Substitutions in a minibinder against a Paraclostridium LytTR-type protein

The target was the HTH LytTR-type domain-containing protein from Paraclostridium.

Target sequence: MKIDIDIDKRYEEIQVILRSNEMNDETIEILEKLKTTKNKYILGKSDKKVYIVDVKDIYFFYSENQKVFVETEDFRYEVDERLYEIEENFKNTSFIRVSKFSIVNLKKVKNIDMSFSGNLTINFINGKKESISRRYISKIKDYLKNGGF

Starting binder sequence: METIKEKIEKLMEKAKKNSGGDPEVLREIADEFNKLFEEARKEGLDDDEFIKFAVLQMIDLFLLLEEAQNQ

Here is the predicted structure of the unmutated complex.
């Protein structure tokens, strides 16, 4: 592995350039260590390719068919994390677990539909929807009242 | 001038006075609340404290609506 360092005042942020002939296990391990340092990115997978997903672009995570996905404005990715790991990693943020199957970003909420069906439905700015499970309402309320994020 | 947060607080006081009352009144309050929340978002009021406050009020309003519907 070769490491090149370029320190200059013109750079506003640290830049990391990974050059590899493929997205192999070694490359993924390095990316995992880098994202953990800042907690600003998560690794997403689609069509056997790995993508860097900016946390600010995330609308929600959800579990489907024993896989976990992250939803963004235009695309979804599979992630390696389980929902309980995401919940812990994003503790004290605007990401809140709202059901057994989903974690939502409250900063992406457009409105909440209090339908006659007795469920809270979150409408996101991108037109997507996620439901808040009745069992989680008390937990969410306590979390937000006690400072949450 | 009355802030969006103050308008929301007034809506919640109105909703609490109708606790166990007519669910249609609570639905009207919920619709007005959503309009205020969307107005706040369009005006750039999206800091963490406002979002926490707004979501807490939405949950309380939902619980009041649920009570009124189950009479």
């Amino acid at each position: 592995m070769k490491i090149d360092i370029d320190i200059d005042k013109r750079y506003e942020e640290i830049q990391v350039i990974l050059r590899s002939n493929e997205m192999n296990d070694e490359t993924i391990e390095i990316l995992e260590k880098l994202k953990t340092t800042k907690n600003k990115y998560i690794l997403g997978k689609s069509d056997k390719k790995v993508y860097i997903v900016d946390v600010k672009d995330i609308y929600f995570f959800y579990s489907e068919n024993q896989k976990v996905f992250v939803e963004t404005e235009d695309f979804r990715y599979e992630v390696d994390e389980r929902l309980y790991e995401i919940e812990e990693n994003f503790k004290n943020t605007s990401f809140i677990r709202v059901s057994k199957f989903s974690i939502v970003n409250l900063k992406k909420v457009k409105n909440i539909d209090m339908s006659f069906s007795g469920n809270l439905t979150i409408n996101f700015i991108n037109g997507k929807k996620e439901s808040i499970s009745r069992r989680y309402i008390s937990k969410i309320k306590d979390y937000l009242k006690n400072g949450g994020f | 001038m009355e802030t969006i947060k103050e308008k929301i607080e007034k809506l919640m006081e109105k909703a609490k006075k109708n606790s166990g009352g007519d669910p249609e009144v609570l639905r009207e309050i919920a619709d007005e609340f959503n309009k205020l929340f969307e107005e706040a978002r369009k005006e750039g009021l999206d800091d963490d404290e406002f979002i926490k406050f707004a979501v807490l009020q939405m949950i309380d309003l939902f619980l009041l609506l649920e009570e009124a519907q189950n009479q």

Every structure and binding effect described here was computed rather than measured.

Variant 1. With R to Y at position 27 and M to F at position 58, the binder was predicted to hold the target more firmly than the starting design. On helix 2, R27 had made no steady contact, whereas Y27 lay against target M114, S115 and F116 and hydrogen-bonded to their backbone. On helix 3, F58 kept methionine's contacts with target I112 and M114 and also reached L120. Either ring may have helped by covering nonpolar surface, and both were kept.

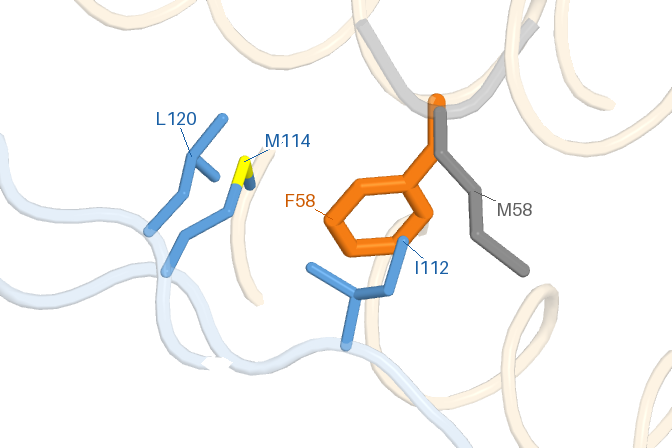
M to F at position 58, with the old side chain gray, the new one orange and target I112, M114 and L120 blue. Each close-up shows one of several predicted models, with close polar atoms joined by dashes; a bond that most other predictions lack is treated as absent in the text.

Variant 2. For F to A at position 62 and L to V at position 65, the modelled interface was likely worse than that of the best design so far. On helix 3, F62 had spanned target M114, G118, L120 and I137, but alanine reached only L120. V65 still touched target M114, so the missing ring was the likelier cause.

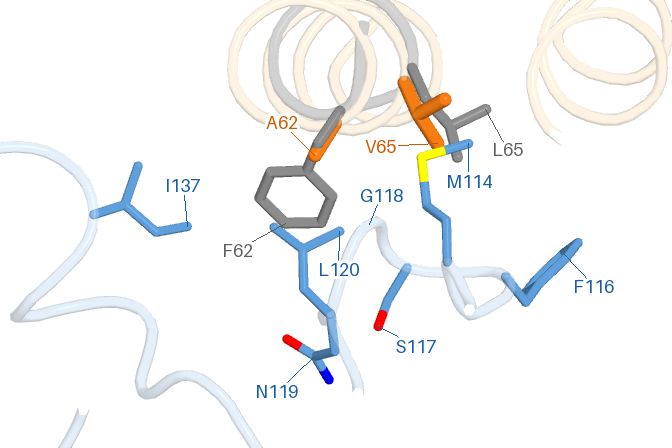
F to A at position 62 and L to V at position 65, near target M114, G118, L120 and I137.

Variant 3. With D to N at position 22, N to S at 34, F to Y at 62 and L to V at 65 in place, the target was predicted to be engaged better. S34 retained a hydrogen bond to the backbone of target I112 and added one to D113. Y62 preserved most of the ring's packing and hydrogen-bonded to target R134. V65 stayed on target M114, and loop residue N22 had no steady partner. The new bonds may explain the gain, although neither was tested alone. All four substitutions were carried forward.

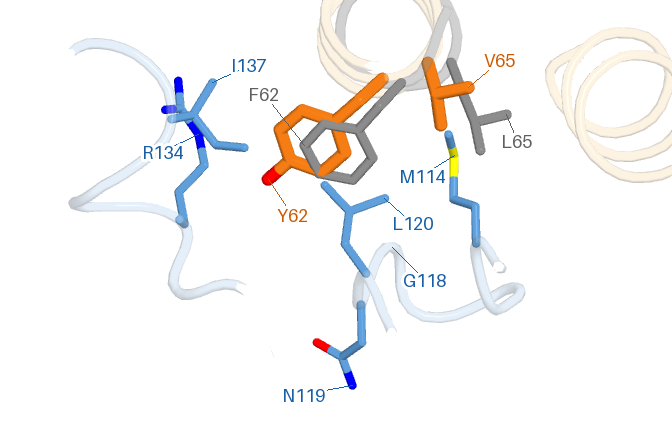
F to Y at position 62 and L to V at position 65, near target M114, L120, R134 and I137.

Variant 4. The variant with D to E at position 31, F to M at 33, F to W at 37 and Y to F at 62 was indistinguishable in predicted binding from the best design so far, and was not kept. F62 exchanged the hydrogen bond to target R134 for packing, while W37 touched target I112 in place of K110. Positions 31 and 33 stayed outside the interface.

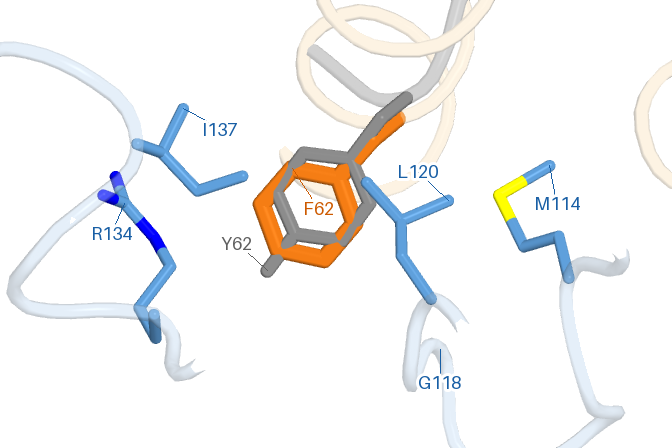
Y to F at position 62, near target M114, L120, R134 and I137.

Variant 5. Computationally, the binder carrying L to W at position 56 and Y to D at position 62 bound far less favorably. W56 met the same target residues as leucine: K141, L144 and K145. D62 formed a salt bridge with target R134 but lost I137. Placing a charge against nonpolar target M114 and L120 probably cost more than the bridge returned, though tryptophan's bulk may have contributed.

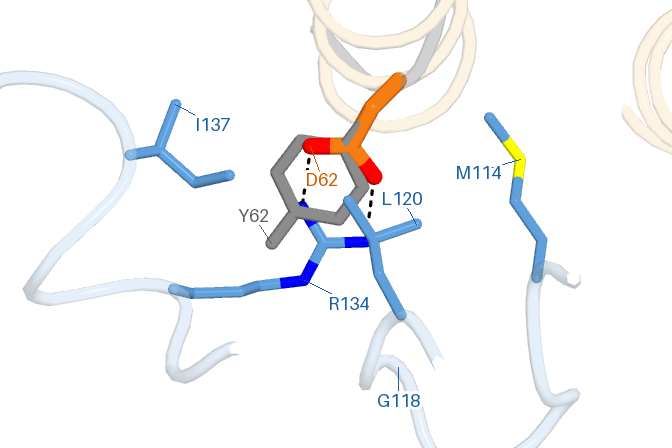
Y to D at position 62, near target M114, L120, R134 and I137.

Variant 6. With D to E at position 46, the binder was predicted to hold the target about as firmly, and aspartate stayed. This loop residue had only grazed target K107, and glutamate found no steady partner.

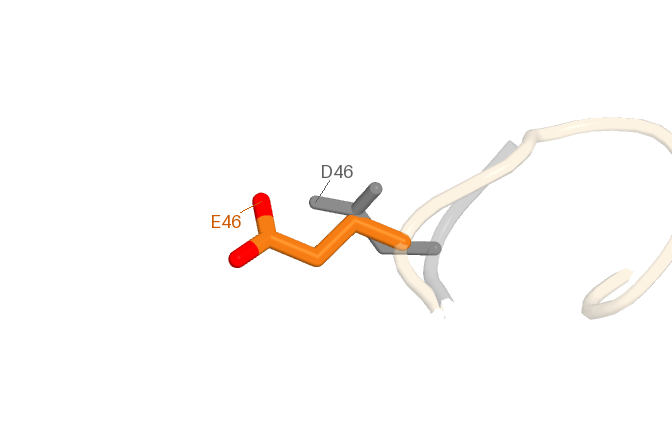
D to E at position 46, with no target residue close enough to draw.

Variant 7. For F to Q at position 37, the modelled interface was likely better than that of the best design so far. On helix 2, F37 had rested against target V109, K110 and N111. Glutamine kept the N111 contact and hydrogen-bonded to the backbone of target I112, while binder S34 gained a backbone hydrogen bond with N111. An amide can satisfy a strand's exposed polar groups as a phenyl ring cannot, which probably explained the gain. Q37 was kept.

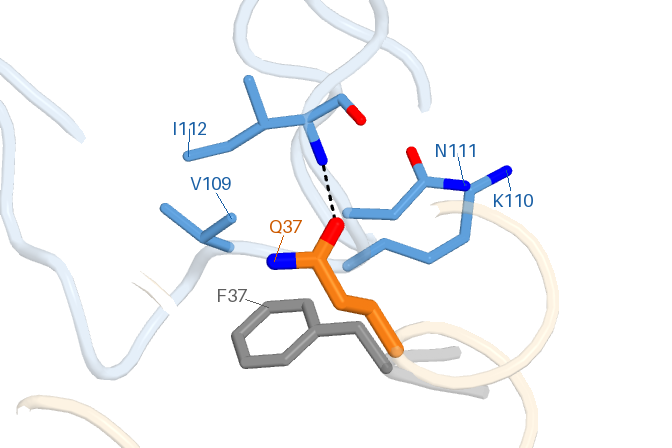
F to Q at position 37, near target V109, K110, N111 and I112.

Variant 8. With K to R at position 52, V to A at 55, I to Q at 59 and D to E at 60 in place, the target was engaged less well in the model. Along helix 3, A55 scarcely reached target L106 and L144, which valine had covered. Q59 gained backbone hydrogen bonds but left target I140, and E60 lost the salt bridge to target K141. R52 reproduced lysine's contacts. The new polar bonds apparently did not offset the losses.

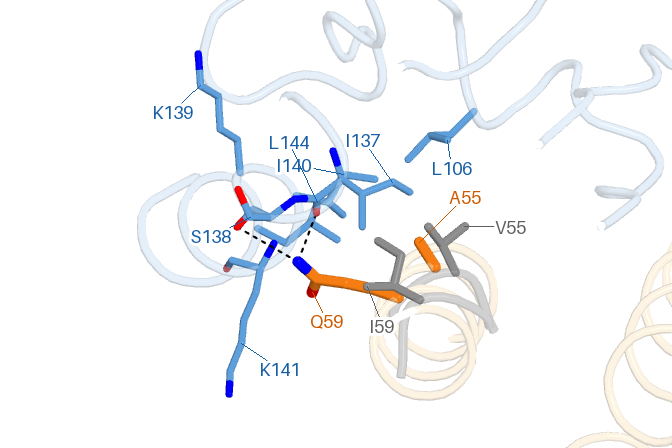
I to Q at position 59 and V to A at position 55, near target L106, I140, K141 and L144.

Variant 9. The variant with R to N at position 41, D to S at 46, L to F at 56 and V to L at 65 was set against the best design so far, and its predicted binding was inferior. R41 had reached from helix 2 to the backbone of target K107 and V109 and touched I125. The shorter N41 bonded to target V109 and K110 only. The other three positions kept their contacts or lack of them, so arginine's reach may have mattered.

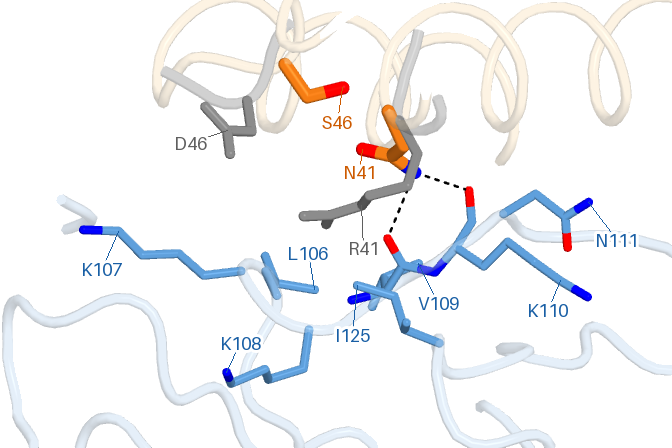
R to N at position 41 and D to S at position 46, near target K107, V109, K110 and I125.

Variant 10. Computationally, the binder carrying K to E at position 5 and L to F at position 63 bound comparably, and neither substitution was retained. F63 settled against target I137, which leucine had only brushed, but binder Y62 lost contact with target M114. Position 5, on helix 1, lay outside the interface.

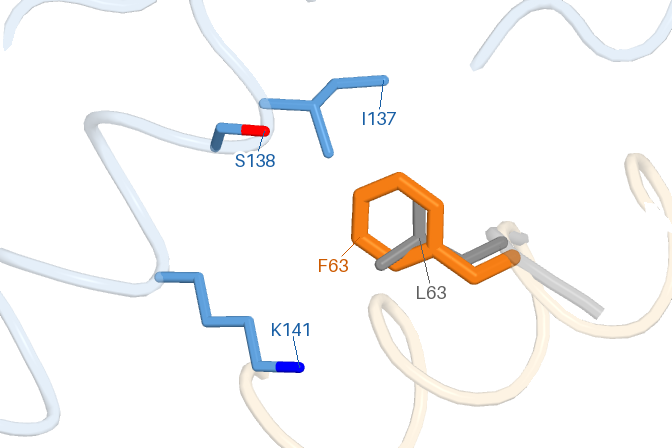
L to F at position 63, near target I137, S138 and K141.

Variant 11. With E to S at position 38, D to E at 60, L to D at 63 and E to R at 66, the binder was expected to hold the target about as firmly, and was not adopted. D63 took over the salt bridge to target K141 from position 60, perhaps cancelling that loss. S38 stayed against target K110 and hydrogen-bonded to N111, while R66 gave up only a marginal contact with target R134.

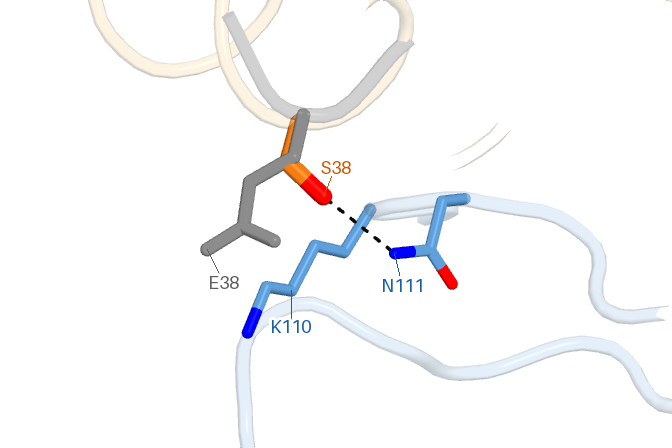
E to S at position 38, near target K110 and N111.

Variant 12. For Q to K at position 69, the modelled interface was likely equal to that of the best design so far, and glutamine remained. Near the end of helix 3, lysine replaced a glancing contact with target F116 by a hydrogen bond to the backbone of S117. Competition from water may have limited that bond's value.

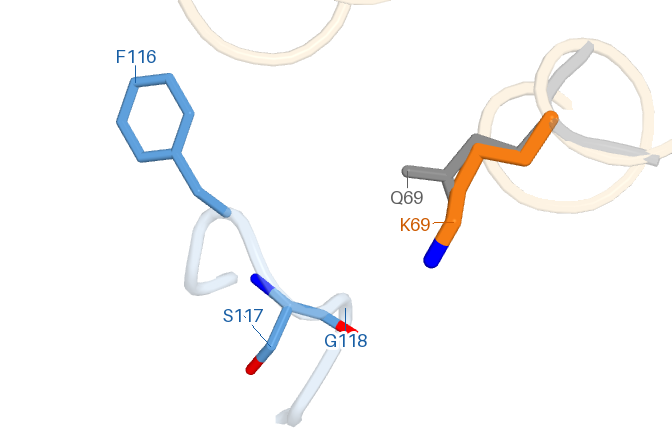
Q to K at position 69, near target F116, S117 and G118.

Variant 13. With M to P at position 1, N to D at 22, Y to F at 27 and D to F at 46 in place, predicted engagement of the target was far worse. F27 still covered target M114 and F116 but, lacking a hydroxyl, lost the bond to the F116 backbone. Binder S34 also lost its bonds to target N111 and D113. F46 only skimmed target V109 and K110, and positions 1 and 22 made no steady contact. The missing bonds were a plausible cause, although the loop substitutions could have disturbed the binder itself.

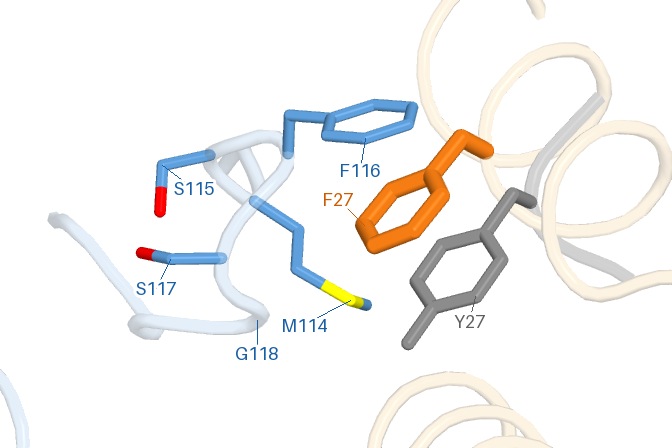
Y to F at position 27, near target M114, S115, F116 and G118.

Variant 14. The variant with Y to D at position 27 and F to Y at position 58 was far inferior to the best design so far in computed binding. D27 lost both the packing on target M114 and the bond to the F116 backbone. Y58 left target L120 and bonded to the backbone of I112, which binder S34 no longer held. Both the missing ring at 27 and a competing hydroxyl at 58 may have hurt.

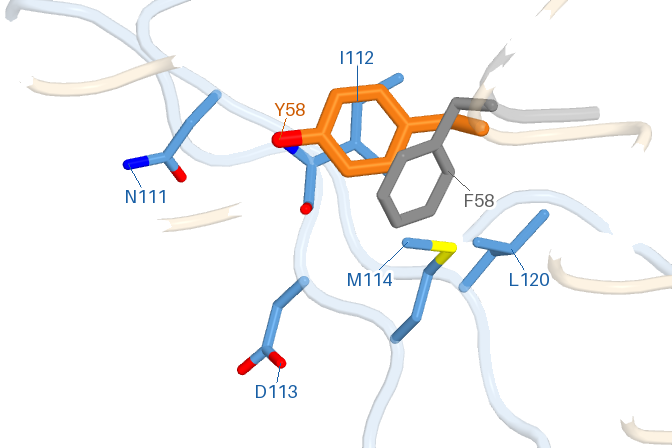
F to Y at position 58, near target I112, M114 and L120.

Variant 15. Computationally, the binder carrying K to E at position 5 and E to Q at position 39 bound comparably and was set aside. Neither helical position had a steady target contact before or after.

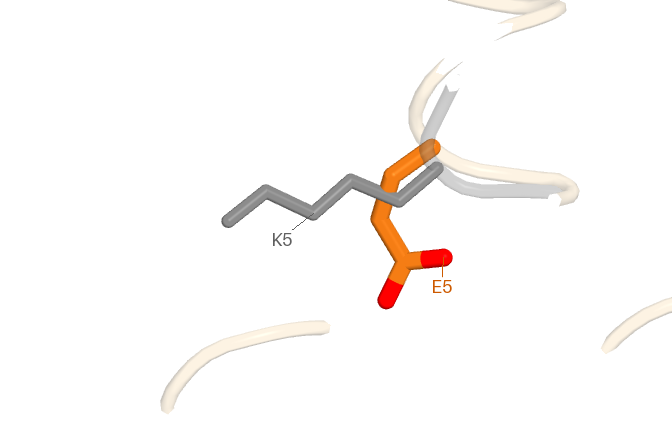
K to E at position 5, with no target residue close enough to draw.

Variant 16. With Q to S at position 37, I to F at 51, F to S at 58 and Y to I at 62, the binder was predicted to hold the target far less firmly. S37 lost the bond to the backbone of target I112, and F51 lost target L106 and F149. S58 touched only target I112, while I62 no longer reached target R134 or I137. With losses so widespread, no single substitution could be blamed.

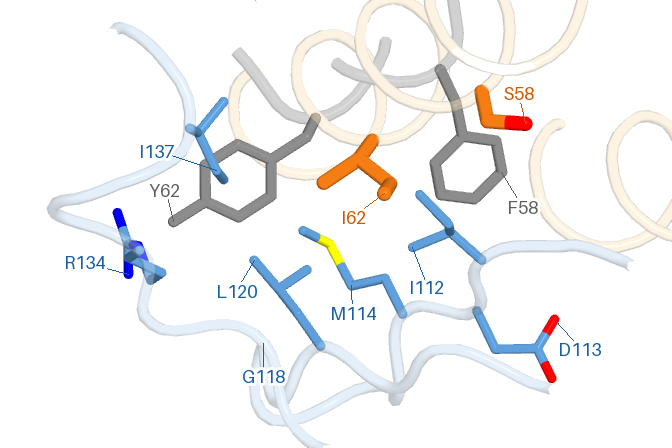
Y to I at position 62 and F to S at position 58, near target I112, M114, L120, R134 and I137.

Variant 17. For I to V at position 8, the modelled interface was likely as good as before, and isoleucine stayed. Neither side chain made steady contact with the target from helix 1.

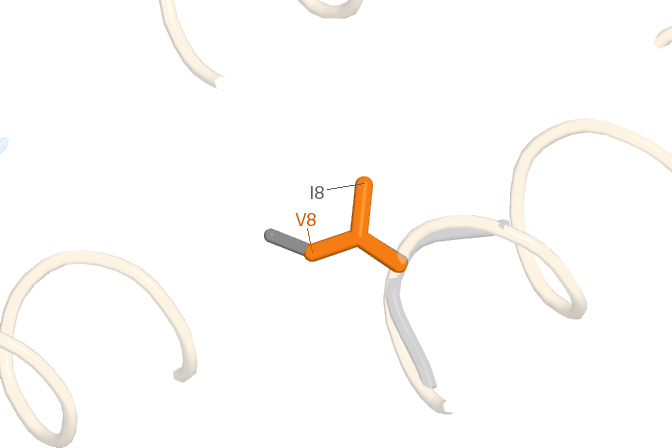
I to V at position 8, with no target residue close enough to draw.

Variant 18. With Y to K at position 27, S to K at 34, D to P at 48 and Y to G at 62 in place, the target was engaged far worse in the model. K34 formed a salt bridge with target D113 but gave up serine's backbone bonds. K27 lost target F116, P48 lost the salt bridge to target K107, and G62 had no side chain to replace tyrosine's packing. One new charge pair apparently could not compensate.

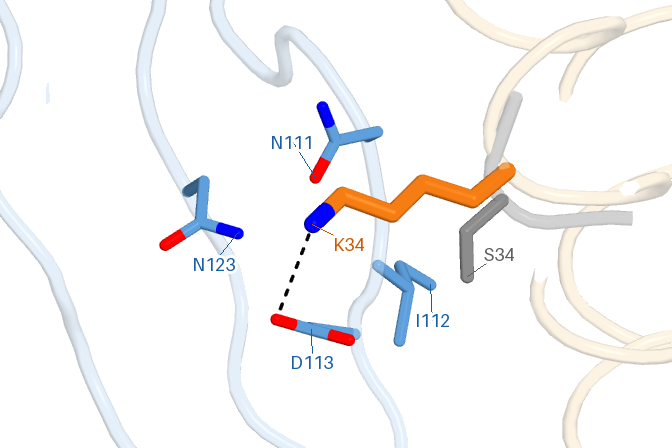
S to K at position 34, near target N111, I112 and D113.

Variant 19. The variant with S to D at position 34, R to I at 41, I to L at 51 and K to L at 52 was set against the best design so far, and its predicted binding was far inferior. It could not be placed reliably on the target, so no new contacts could explain the result. Binder S34, R41 and K52 had all hydrogen-bonded to the target's backbone, which isoleucine and leucine side chains cannot do.

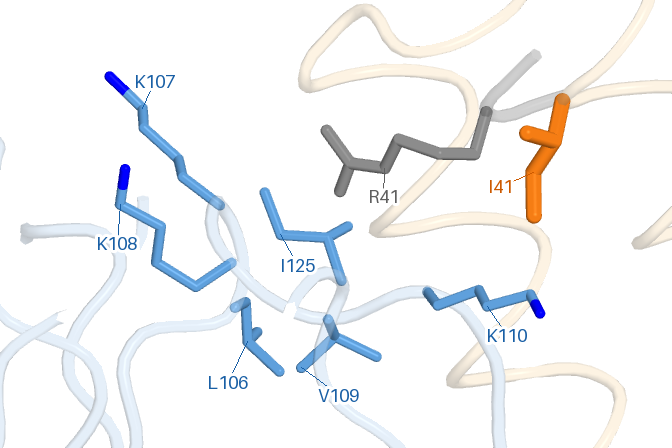
R to I at position 41, with target K107, V109 and I125.

The best design overall was variant 7, which carried N22, Y27, S34, Q37, F58, Y62 and V65. It was predicted to bind far better than the starting design, with a confidently modelled interface.

Final binder sequence: METIKEKIEKLMEKAKKNSGGNPEVLYEIADEFSKLQEEARKEGLDDDEFIKFAVLQFIDLYLLVEEAQNQ

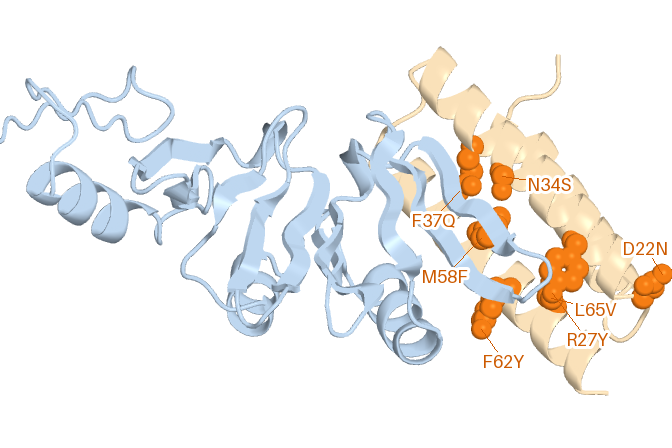
The final complex, with the target pale blue, the binder pale orange and side chains that differ from the start as orange spheres.

The predictions favored a binder whose helix 2 offered hydrogen bonds to the target's backbone between K107 and F116, through tyrosine at 27, serine at 34, glutamine at 37 and arginine at 41. Only glutamine's benefit was shown in isolation. On helix 3, they favored phenylalanine at 58 and tyrosine or phenylalanine at 62 over target M114 and L120. Aliphatic residues at 51, 55 and 59 suited target L106, L144 and I140, with acidic side chains within reach of target K107 and K141.

The changes to avoid, all judged from combined substitutions, were removing the rings at 27, 58 or 62, deleting the hydroxyl at 27, adding one at 58, shortening R41, and putting small or polar residues at 55 and 59. Substitutions on helix 1 and extra contacts at 63 or 69 brought no predicted gain.